# Substitutions in a nanobody against BolA-like protein 3

Target, BolA-like protein 3 from Strongyloididae: MFRHLSFSLRKLSSQVVTNMEEAVNKVLKESFPKAVKITTEDVSGGCGQHFKIYVESEEFKGKSRIQQHKLVTGALKDYISQWHAVTIDTKAI

Starting binder, a 125-residue nanobody: QVQLVESGGGSVQAGGSLRLSCAASGRTSSIDIMAWFRQAPGKERENVAVILWDDGSTYYAESVKGRFTISRDNAKNTVYLQMNSLKPEDTAVYYCAALAPAGITPNSDTYKFYWGQGTQVTVSS

Backbone model:
């Protein structure tokens, strides 16, 4: 009985996580229109509490790693407060 | 790595005002974002206000726009929540939160929210 209910809850969690990843990618594309690669991945095992963000963009050229990360976290302010953690990986091209 | 202490909570009549304070200590130079959350009994914790630490940009939940103001003291590692026109629906435990690196080193790629212990706000009709 609980196994079946737990399995159903995991499916709902997976759809919520997928919707979150898509929403975050949309915001990142709007914030970094010159980005050549943007990925958002739940790395919390499907719990939607820790996301890894990768952004590769010309908009990072000439900026320090910390400045690049702050541009990303600033763009995602409406989402990060819902998470336990976020891992930011950026590349300037 | 960051410790947060809220103060300024208490009881007030509807229509009244309160000012919350959040003092940050520890590795405060790495703070990226400060925020206020609240949690009413039996409800999920919700974001109330956000301030981006470097440029001071602010953002608010729709339910508090025009009544609440988040601000910071440039001389201190302190943020405030000015709460005006308070309603019974604003009754909650209010939490300060800071987004900062999770690791010991300042070069950590992982960021997390650090949380205060909360301060009770009670608005009676």
């Amino acid at each position: 009985m609980f196994r079946h209910l737990s399995f159903s809850l995991r499916k709902l969690s997976s759809q919520v996580v997928t919707n979150m990843e898509e929403a975050v990618n949309k915001v990142l594309k709007e914030s970094f229109p010159k980005a050549v690669k943007i990925t958002t991945e739940d790395v919390s095992g499907g719990c939607g509490q820790h996301f890894k963000i990768y952004v590769e963009s010309e908009e990072f050229k000439g900026k320090s790693r910390i400045q690049q990360h702050k541009l990303v976290t600033g763009a995602l302010k409406d989402y990060i407060s819902q998470w336990h953690a976020v891992t930011i990986d950026t590349k300037a091209i | 790595q960051v410790q947060l202490v809220e103060s300024g909570g208490g009881s007030v009549q509807a229509g009244g005002s309160l000012r919350l304070s959040c003092a940050a200590s520890g590795r405060t130079s790495s703070i990226d974002i400060m925020a206020w959350f609240r949690q009413a009994p039996g409800k999920e914790r919700e974001n109330v206000a956000v301030i981006l630490w470097d440029d001071g940009s602010t953002y608010y939940a729709e339910s508090v726009k025009g009544r609440f103001t988040i601000s910071r003291d440039n001389a201190k590692n302190t943020v405030y929540l000015q709460m005006n026109s308070l309603k019974p629906e604003d009754t909650a435990v209010y939490y300060c939160a800071a987004l900062a690196p999770a690791g010991i080193t300042p070069n950590s790629d992982t960021y997390k929210f650090y949380w205060g212990q909360g301060t009770q706000v009670t608005v009676s009709s």

The site spans target helices, strands and loops. In the binder's CDR3 loop, Asp109 and Tyr111 pair backbones with target strand residues Ile88 and Val86, while Leu99 and Phe113 rest against target Ile80. CDR1 and CDR2 reach target Lys70, Thr73 and Lys77. Numbering is sequential along each chain and follows no antibody scheme.

Every structure and verdict here reflects a computed view of the interface, with nothing measured in a laboratory. Each variant makes substitutions in the incumbent, the best binder design so far.

## Thr110Tyr + Phe113Leu

Q: After Thr110Tyr + Phe113Leu, does predicted binding go down?

A: Yes, sharply, so the starting design stays. Binder Thr110 hydrogen-bonds to target Thr87, whereas tyrosine leans on target His50 and Ala85. Leu113 trades packing against target Ile80 and Ser81 for a backbone hydrogen bond with His84. Binder Asp109 also shifts its packing from target His69 to Ile88 and nears Asp89, where like charges may repel.

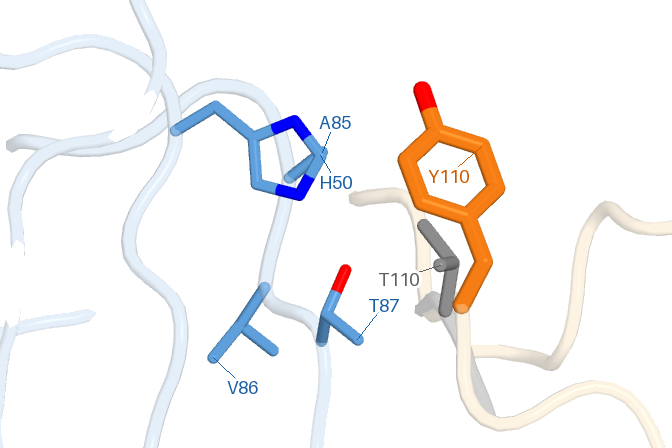
Thr110Tyr beside target His50, Ala85 and Thr87, with the old side chain gray, the new one orange and target residues blue. These views use one predicted model apiece and draw its polar contacts as dashes; the discussion ignores those that don't recur across predictions.

## Asp32Glu + Thr110Arg

Q: Claim: Asp32Glu + Thr110Arg is predicted to bind better than the incumbent. Agree or disagree?

A: Disagree; it is predicted to bind far worse. The original side chains hydrogen-bond to target Thr73 and Thr87, respectively. Longer ones may fit poorly, but the variant cannot be placed reliably, so its contacts are unknown.

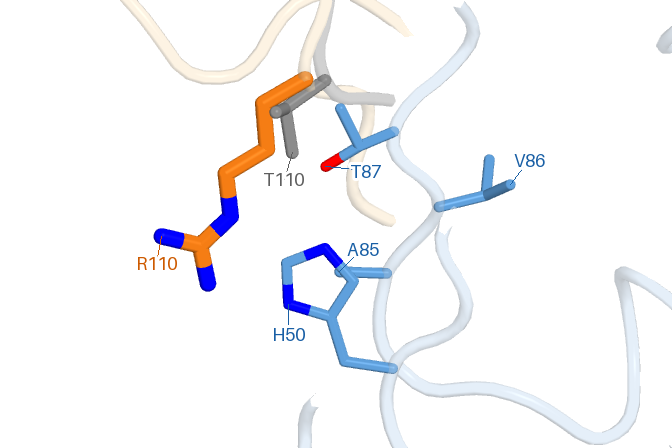
Thr110Arg with target His50, Ala85, Val86 and Thr87.

## Asp32Asn + Leu99Met

Q: Is Asp32Asn + Leu99Met positive, negative or null for predicted affinity?

A: Negative, most likely. Asn32 keeps the hydrogen bond to target Thr73 and adds packing there and against Lys70. Met99 still meets target Ile80 but exchanges Thr73 for Val86, and binder Asp109 leaves target His69. Losing a negative charge near lysine, or leucine's branched shape, could be the cost.

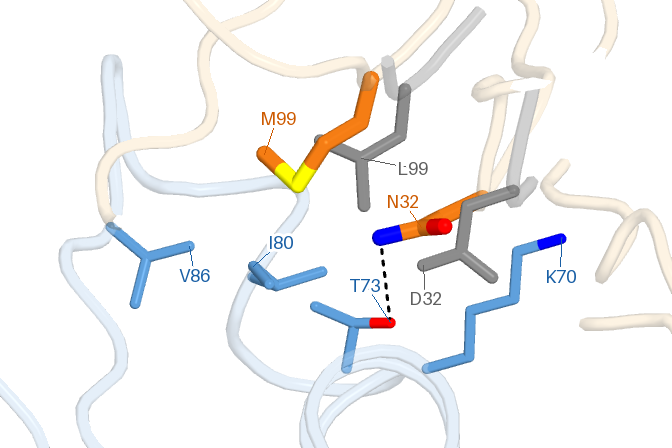
Asp32Asn and Leu99Met with target Lys70, Thr73, Ile80 and Val86.

## Thr110Val + Phe113Leu

Q: Does Thr110Val + Phe113Leu lower modelled binding?

A: Yes, it goes down. Leu113 retains phenylalanine's packing against target Ile80 and Ser81. Val110 resembles threonine in shape and still touches target Thr87, but has no hydroxyl to hydrogen-bond with it, which may explain the decline. The drop is smaller than with Thr110Tyr + Phe113Leu, suggesting that valine fits better here than bulky tyrosine.

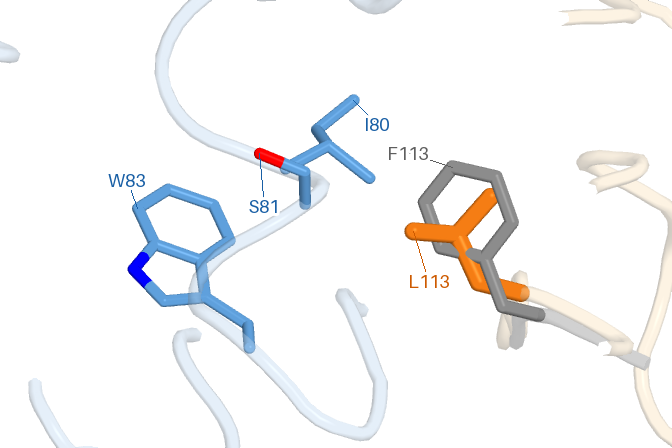
Phe113Leu with target Ile80, Ser81 and Trp83.

## Asn107Trp + Tyr111Phe

Q: Claim: Asn107Trp + Tyr111Phe beats the incumbent in predicted binding. Agree or disagree?

A: Disagree; it is expected to bind worse. Binder Asn107 makes a backbone hydrogen bond to target Arg65, while tryptophan only grazes Arg65 and Asp89. Phe111 keeps its backbone pairing and adds packing against target Ile66 and Thr73, but lacks tyrosine's hydrogen bond to His69. Binder Asp54 also stops packing against target Lys70. The lost polar contacts may outweigh the added packing.

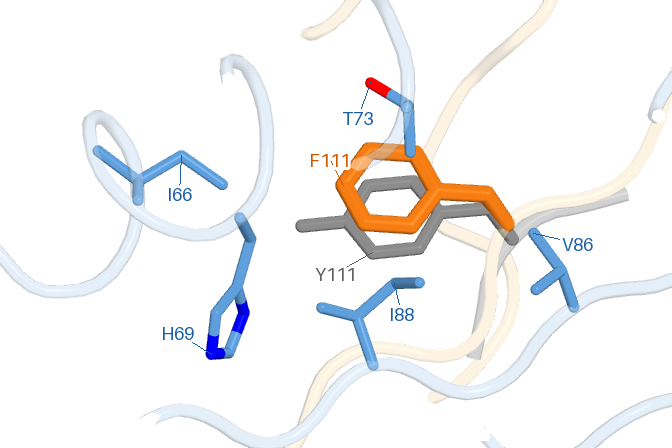
Tyr111Phe with target Ile66, His69, Thr73, Val86 and Ile88.

## Asp54Glu + Thr110Tyr

Q: How does Asp54Glu + Thr110Tyr rate for computed affinity: positive, negative or null?

A: Most likely negative. Glu54 preserves the salt bridge to target Lys70 but not the packing. Tyr110 again gives up the hydrogen bond to target Thr87 for contact with His50 and Ala85. Binder Asn47 now meets target Ser81, and binder Phe113 pairs backbones with target His84, apparently without making up the loss.

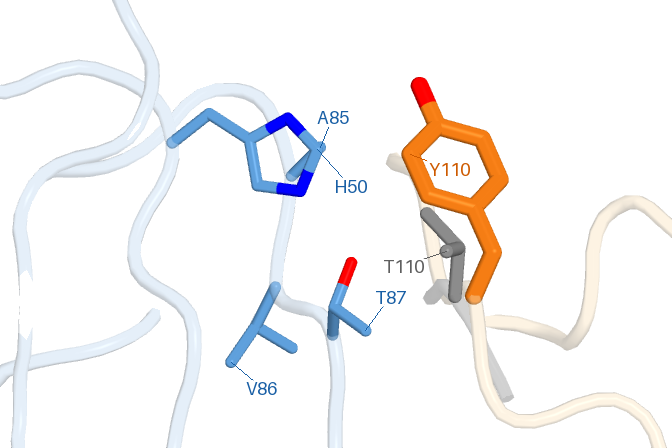
Thr110Tyr with target His50, Ala85, Val86 and Thr87.

## Leu52Glu + Leu99Tyr

Q: With Leu52Glu + Leu99Tyr, is binding expected to fall?

A: Yes, a long way. In the incumbent, Leu52 brushes target Gly74, and Leu99 sits against target Thr73 and Ile80. A new charge or a larger ring could disrupt that fit, but no dependable arrangement emerges to show how.

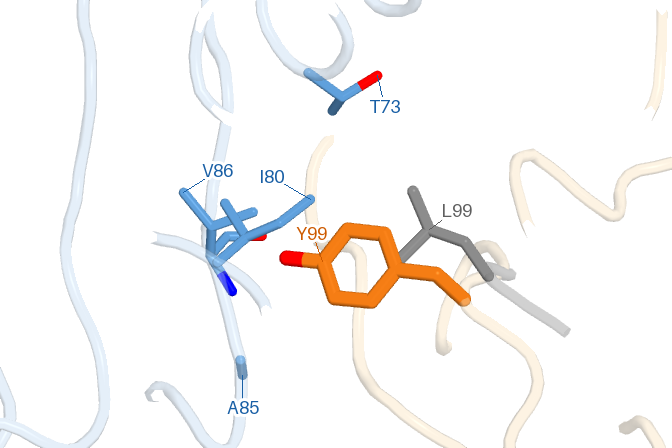
Leu99Tyr with target Thr73, Ile80, Ala85 and Val86.

## Asp109Tyr + Phe113Trp

Q: Claim: Asp109Tyr + Phe113Trp improves modelled binding over the incumbent. Agree or disagree?

A: Agree; it is predicted to bind better and becomes the incumbent. Tyr109 surrenders aspartate's salt bridge with target Arg65 but spreads across Arg65, Ile66 and His69, keeping the backbone bond to Ile88. Trp113 still lies against target Ile80 and Ser81 and adds a hydrogen bond to the Ile80 backbone, something phenylalanine's ring cannot offer. Binder Asn47 also gains contact with target Ser81. Larger aromatics seem to suit these surfaces, though neither substitution can be credited alone.

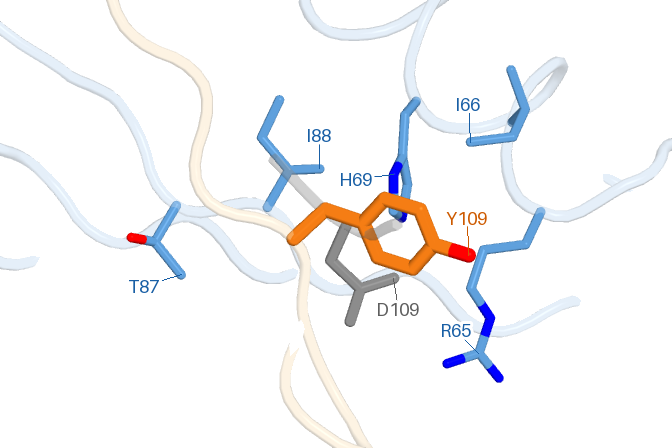
Asp109Tyr with target Arg65, Ile66, His69 and Ile88.

## Leu99Arg + Tyr109Asn

Q: Is the predicted effect of Leu99Arg + Tyr109Asn on affinity positive, negative or null?

A: Strongly negative, most likely. Where Leu99 nestles against target Thr73 and Ile80, arginine only skims Ile80 and Val86, nonpolar neighbours that probably suit a charge poorly. Asn109 keeps its backbone bond to target Ile88 and packs there, but abandons Arg65, Ile66 and His69. The binder shifts, and its Tyr59 loses target Lys77.

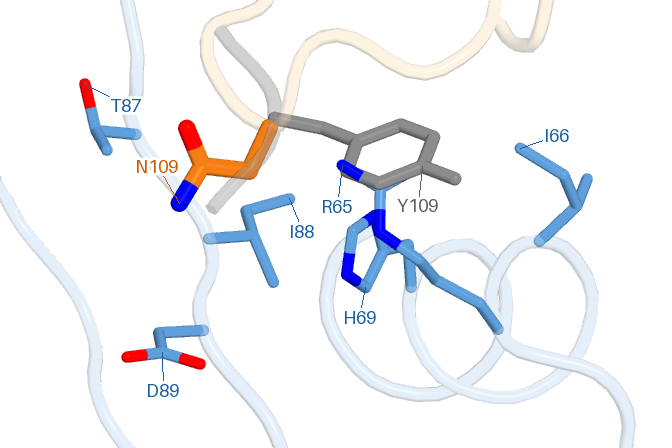
Tyr109Asn with target Arg65, Ile66, His69 and Ile88.

## Leu99Tyr + Thr110Asn

Q: After Leu99Tyr + Thr110Asn, does computed binding weaken?

A: Yes, greatly. The incumbent's Leu99 contacts target Thr73 and Ile80, and its Thr110 hydrogen-bonds to target Thr87. The new complex is too uncertain to interpret. Both variants carrying Tyr99 share this problem, hinting that the ring is too bulky, although each includes another substitution.

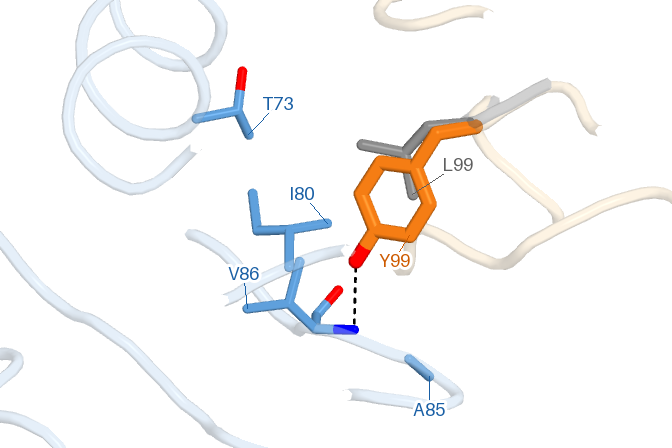
Leu99Tyr among target Thr73, Ile80, Ala85 and Val86.

## Leu52Thr + Trp113Glu

Q: Claim: Leu52Thr + Trp113Glu is a better predicted binder than the incumbent. Agree or disagree?

A: Disagree; its modelled binding is far worse. Binder Leu52 lies against target Gly74, while Trp113 covers target Ile80 and Ser81 and bonds to the Ile80 backbone. Replacing that broad ring with a carboxylate plausibly removes an anchor, but there is no trustworthy placement to confirm it.

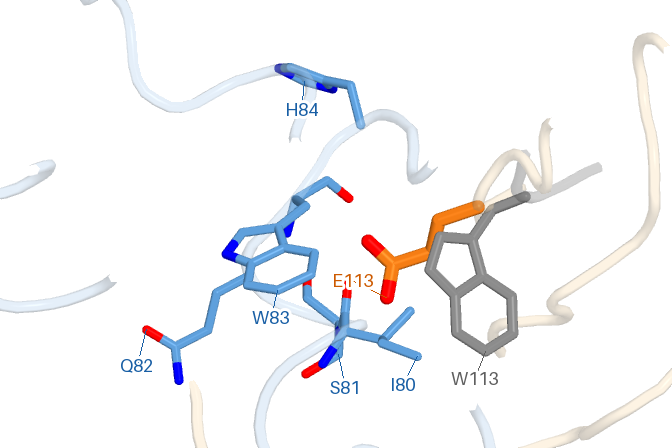
Trp113Glu with target Ile80, Ser81, Trp83 and His84.

## Asp55Ser + Gly103Ser + Thr105Gly

Q: Is Asp55Ser + Gly103Ser + Thr105Gly positive, negative or null for expected affinity?

A: Positive, most likely, and all three substitutions carry forward. None of these positions touches the target consistently, before or after. Binder Tyr59 gains packing against target Asp78, but the contacts do not clearly explain the improvement. An indirect effect on loop shape or charge is possible.

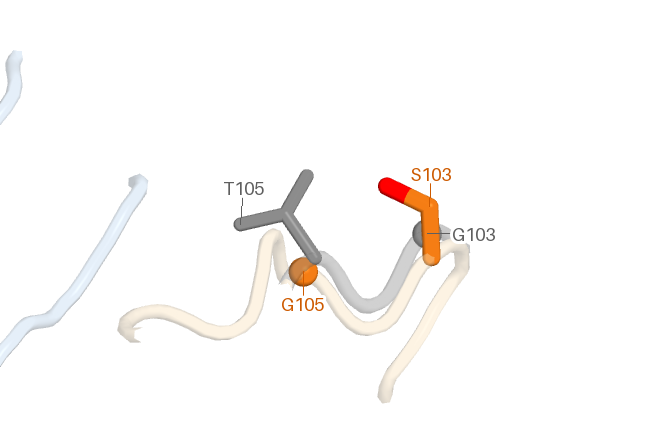
Thr105Gly and Gly103Ser, with no target residue near enough to draw.

## Asp32Asn + Tyr109Asn + Tyr111Gly

Q: Does predicted binding drop after Asp32Asn + Tyr109Asn + Tyr111Gly?

A: Yes, steeply. Asn32 keeps the hydrogen bond to target Thr73 and adds contact with Lys70. Binder positions 109 and 111 retain their backbone pairing but lose their packing across target Arg65, Ile66, His69 and Ile88, along with the hydrogen bond to His69. Binder Ser108 also parts from target Asp89. Backbone pairing appears insufficient without the rings.

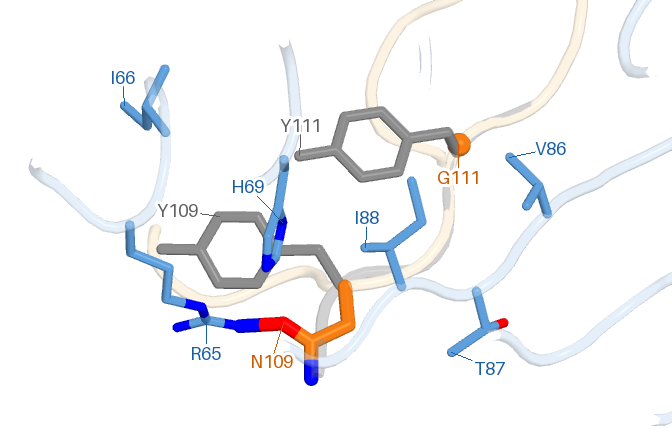
Tyr109Asn and Tyr111Gly with target Arg65, Ile66, His69, Val86 and Ile88.

## Ile31Glu + Pro101Ile

Q: Claim: Ile31Glu + Pro101Ile surpasses the incumbent in computed binding. Agree or disagree?

A: Agree; it is expected to bind better and takes over as incumbent. Binder Ile31 grazes target Lys70, whereas glutamate has no lasting contact. Ile101 lightly touches target Ile66, where proline has no steady partner. Nearby, binder Ser29 gains a backbone hydrogen bond to target Lys70, binder Ser30 meets target Ile66, and binder Asp32 trades its hydrogen bond to target Thr73 for packing against Lys70. The benefit may come from CDR1 settling differently.

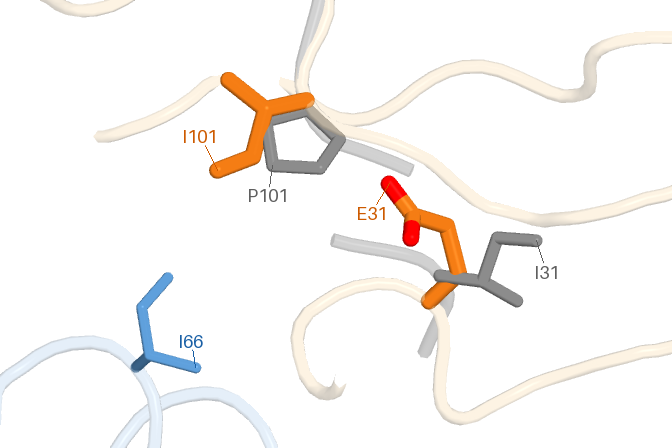
Pro101Ile and Ile31Glu with target Ile66.

## Val50Pro + Thr110Val

Q: How does Val50Pro + Thr110Val rate for modelled affinity: positive, negative or null?

A: Most likely negative, by a wide margin. Val110 again reduces the hydrogen bond with target Thr87 to simple packing. Binder Val50 brushes target Lys77 and Ser81, and proline only Lys77. Binder Ser57 gains a hydrogen bond to target Lys77, while binder Tyr111 loses packing against target Val86. Proline, lacking a backbone NH, may also distort its own strand.

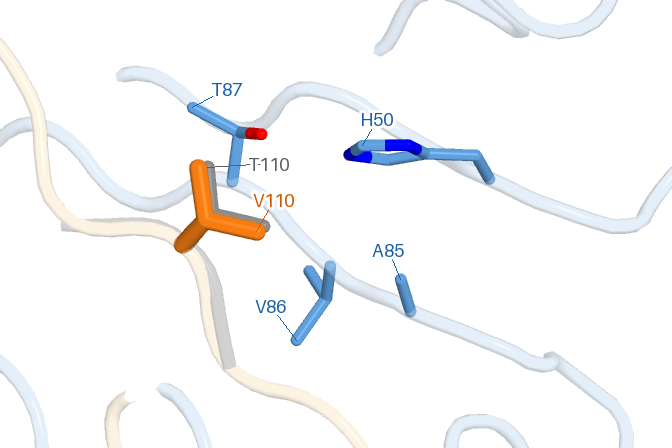
Thr110Val with target His50, Ala85, Val86 and Thr87.

## Val50Pro + Tyr59Pro

Q: After Val50Pro + Tyr59Pro, does expected binding go down?

A: Yes, far down. Neither proline holds a target contact, so valine's light touch on target Lys77 and Ser81 and tyrosine's packing against Asp78 disappear. Binder Trp113 gains a backbone bond with target His84, but binder Ser29, Ser30 and Asp32 lose their contacts at target Lys70 and Ile66. Such distant losses suggest a wider disturbance of the binder's shape.

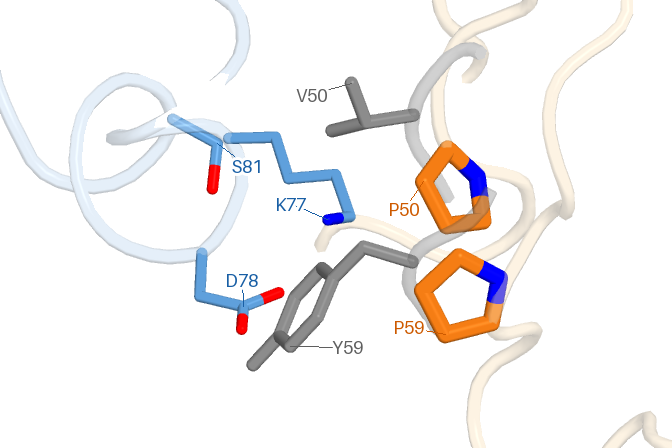
Tyr59Pro and Val50Pro with target Lys77, Asp78 and Ser81.

## The resulting design

The best design carries Ile31Glu + Asp55Ser + Pro101Ile + Gly103Ser + Thr105Gly + Asp109Tyr + Phe113Trp. It is predicted to bind far better than the start, with a confidently modelled interface.

Its sequence: QVQLVESGGGSVQAGGSLRLSCAASGRTSSEDIMAWFRQAPGKERENVAVILWDSGSTYYAESVKGRFTISRDNAKNTVYLQMNSLKPEDTAVYYCAALAIASIGPNSYTYKWYWGQGTQVTVSS

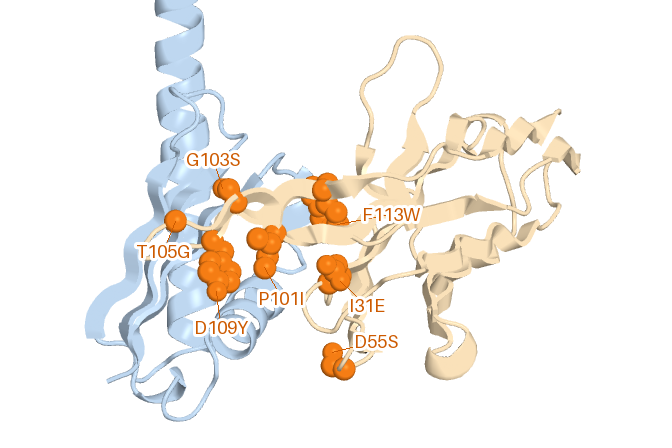
The whole final complex, with the target pale blue, the binder pale orange and side chains that differ from the start as orange spheres.

## What this target wants

The predictions favor a CDR3 that pairs with target Val86 and Ile88 while laying aromatic side chains over the neighbouring helices. Binder Tyr109 covers target Arg65, Ile66 and His69, and Tyr111 hydrogen-bonds to target His69. Binder Trp113 covers target Ile80 and Ser81 and bonds to the backbones of Ile80 and Trp83.

They also favor a small hydroxyl-bearing threonine at binder position 110, facing target Thr87, and a nonpolar leucine at 99, facing target Ile80. Support comes from CDR1 and acidic binder Asp54 around target Lys70, and from binder Leu52 and Tyr59 along target Gly74, Lys77 and Asp78. Loop positions with little direct contact can help too.

Because substitutions come in groups, single-position lessons remain inferences. Still, the predictions disfavor shrinking the CDR3 aromatics, replacing Thr110, putting charge or bulk at 99 or an acid at 113, making 52 polar, and introducing proline at binder positions 50 and 59.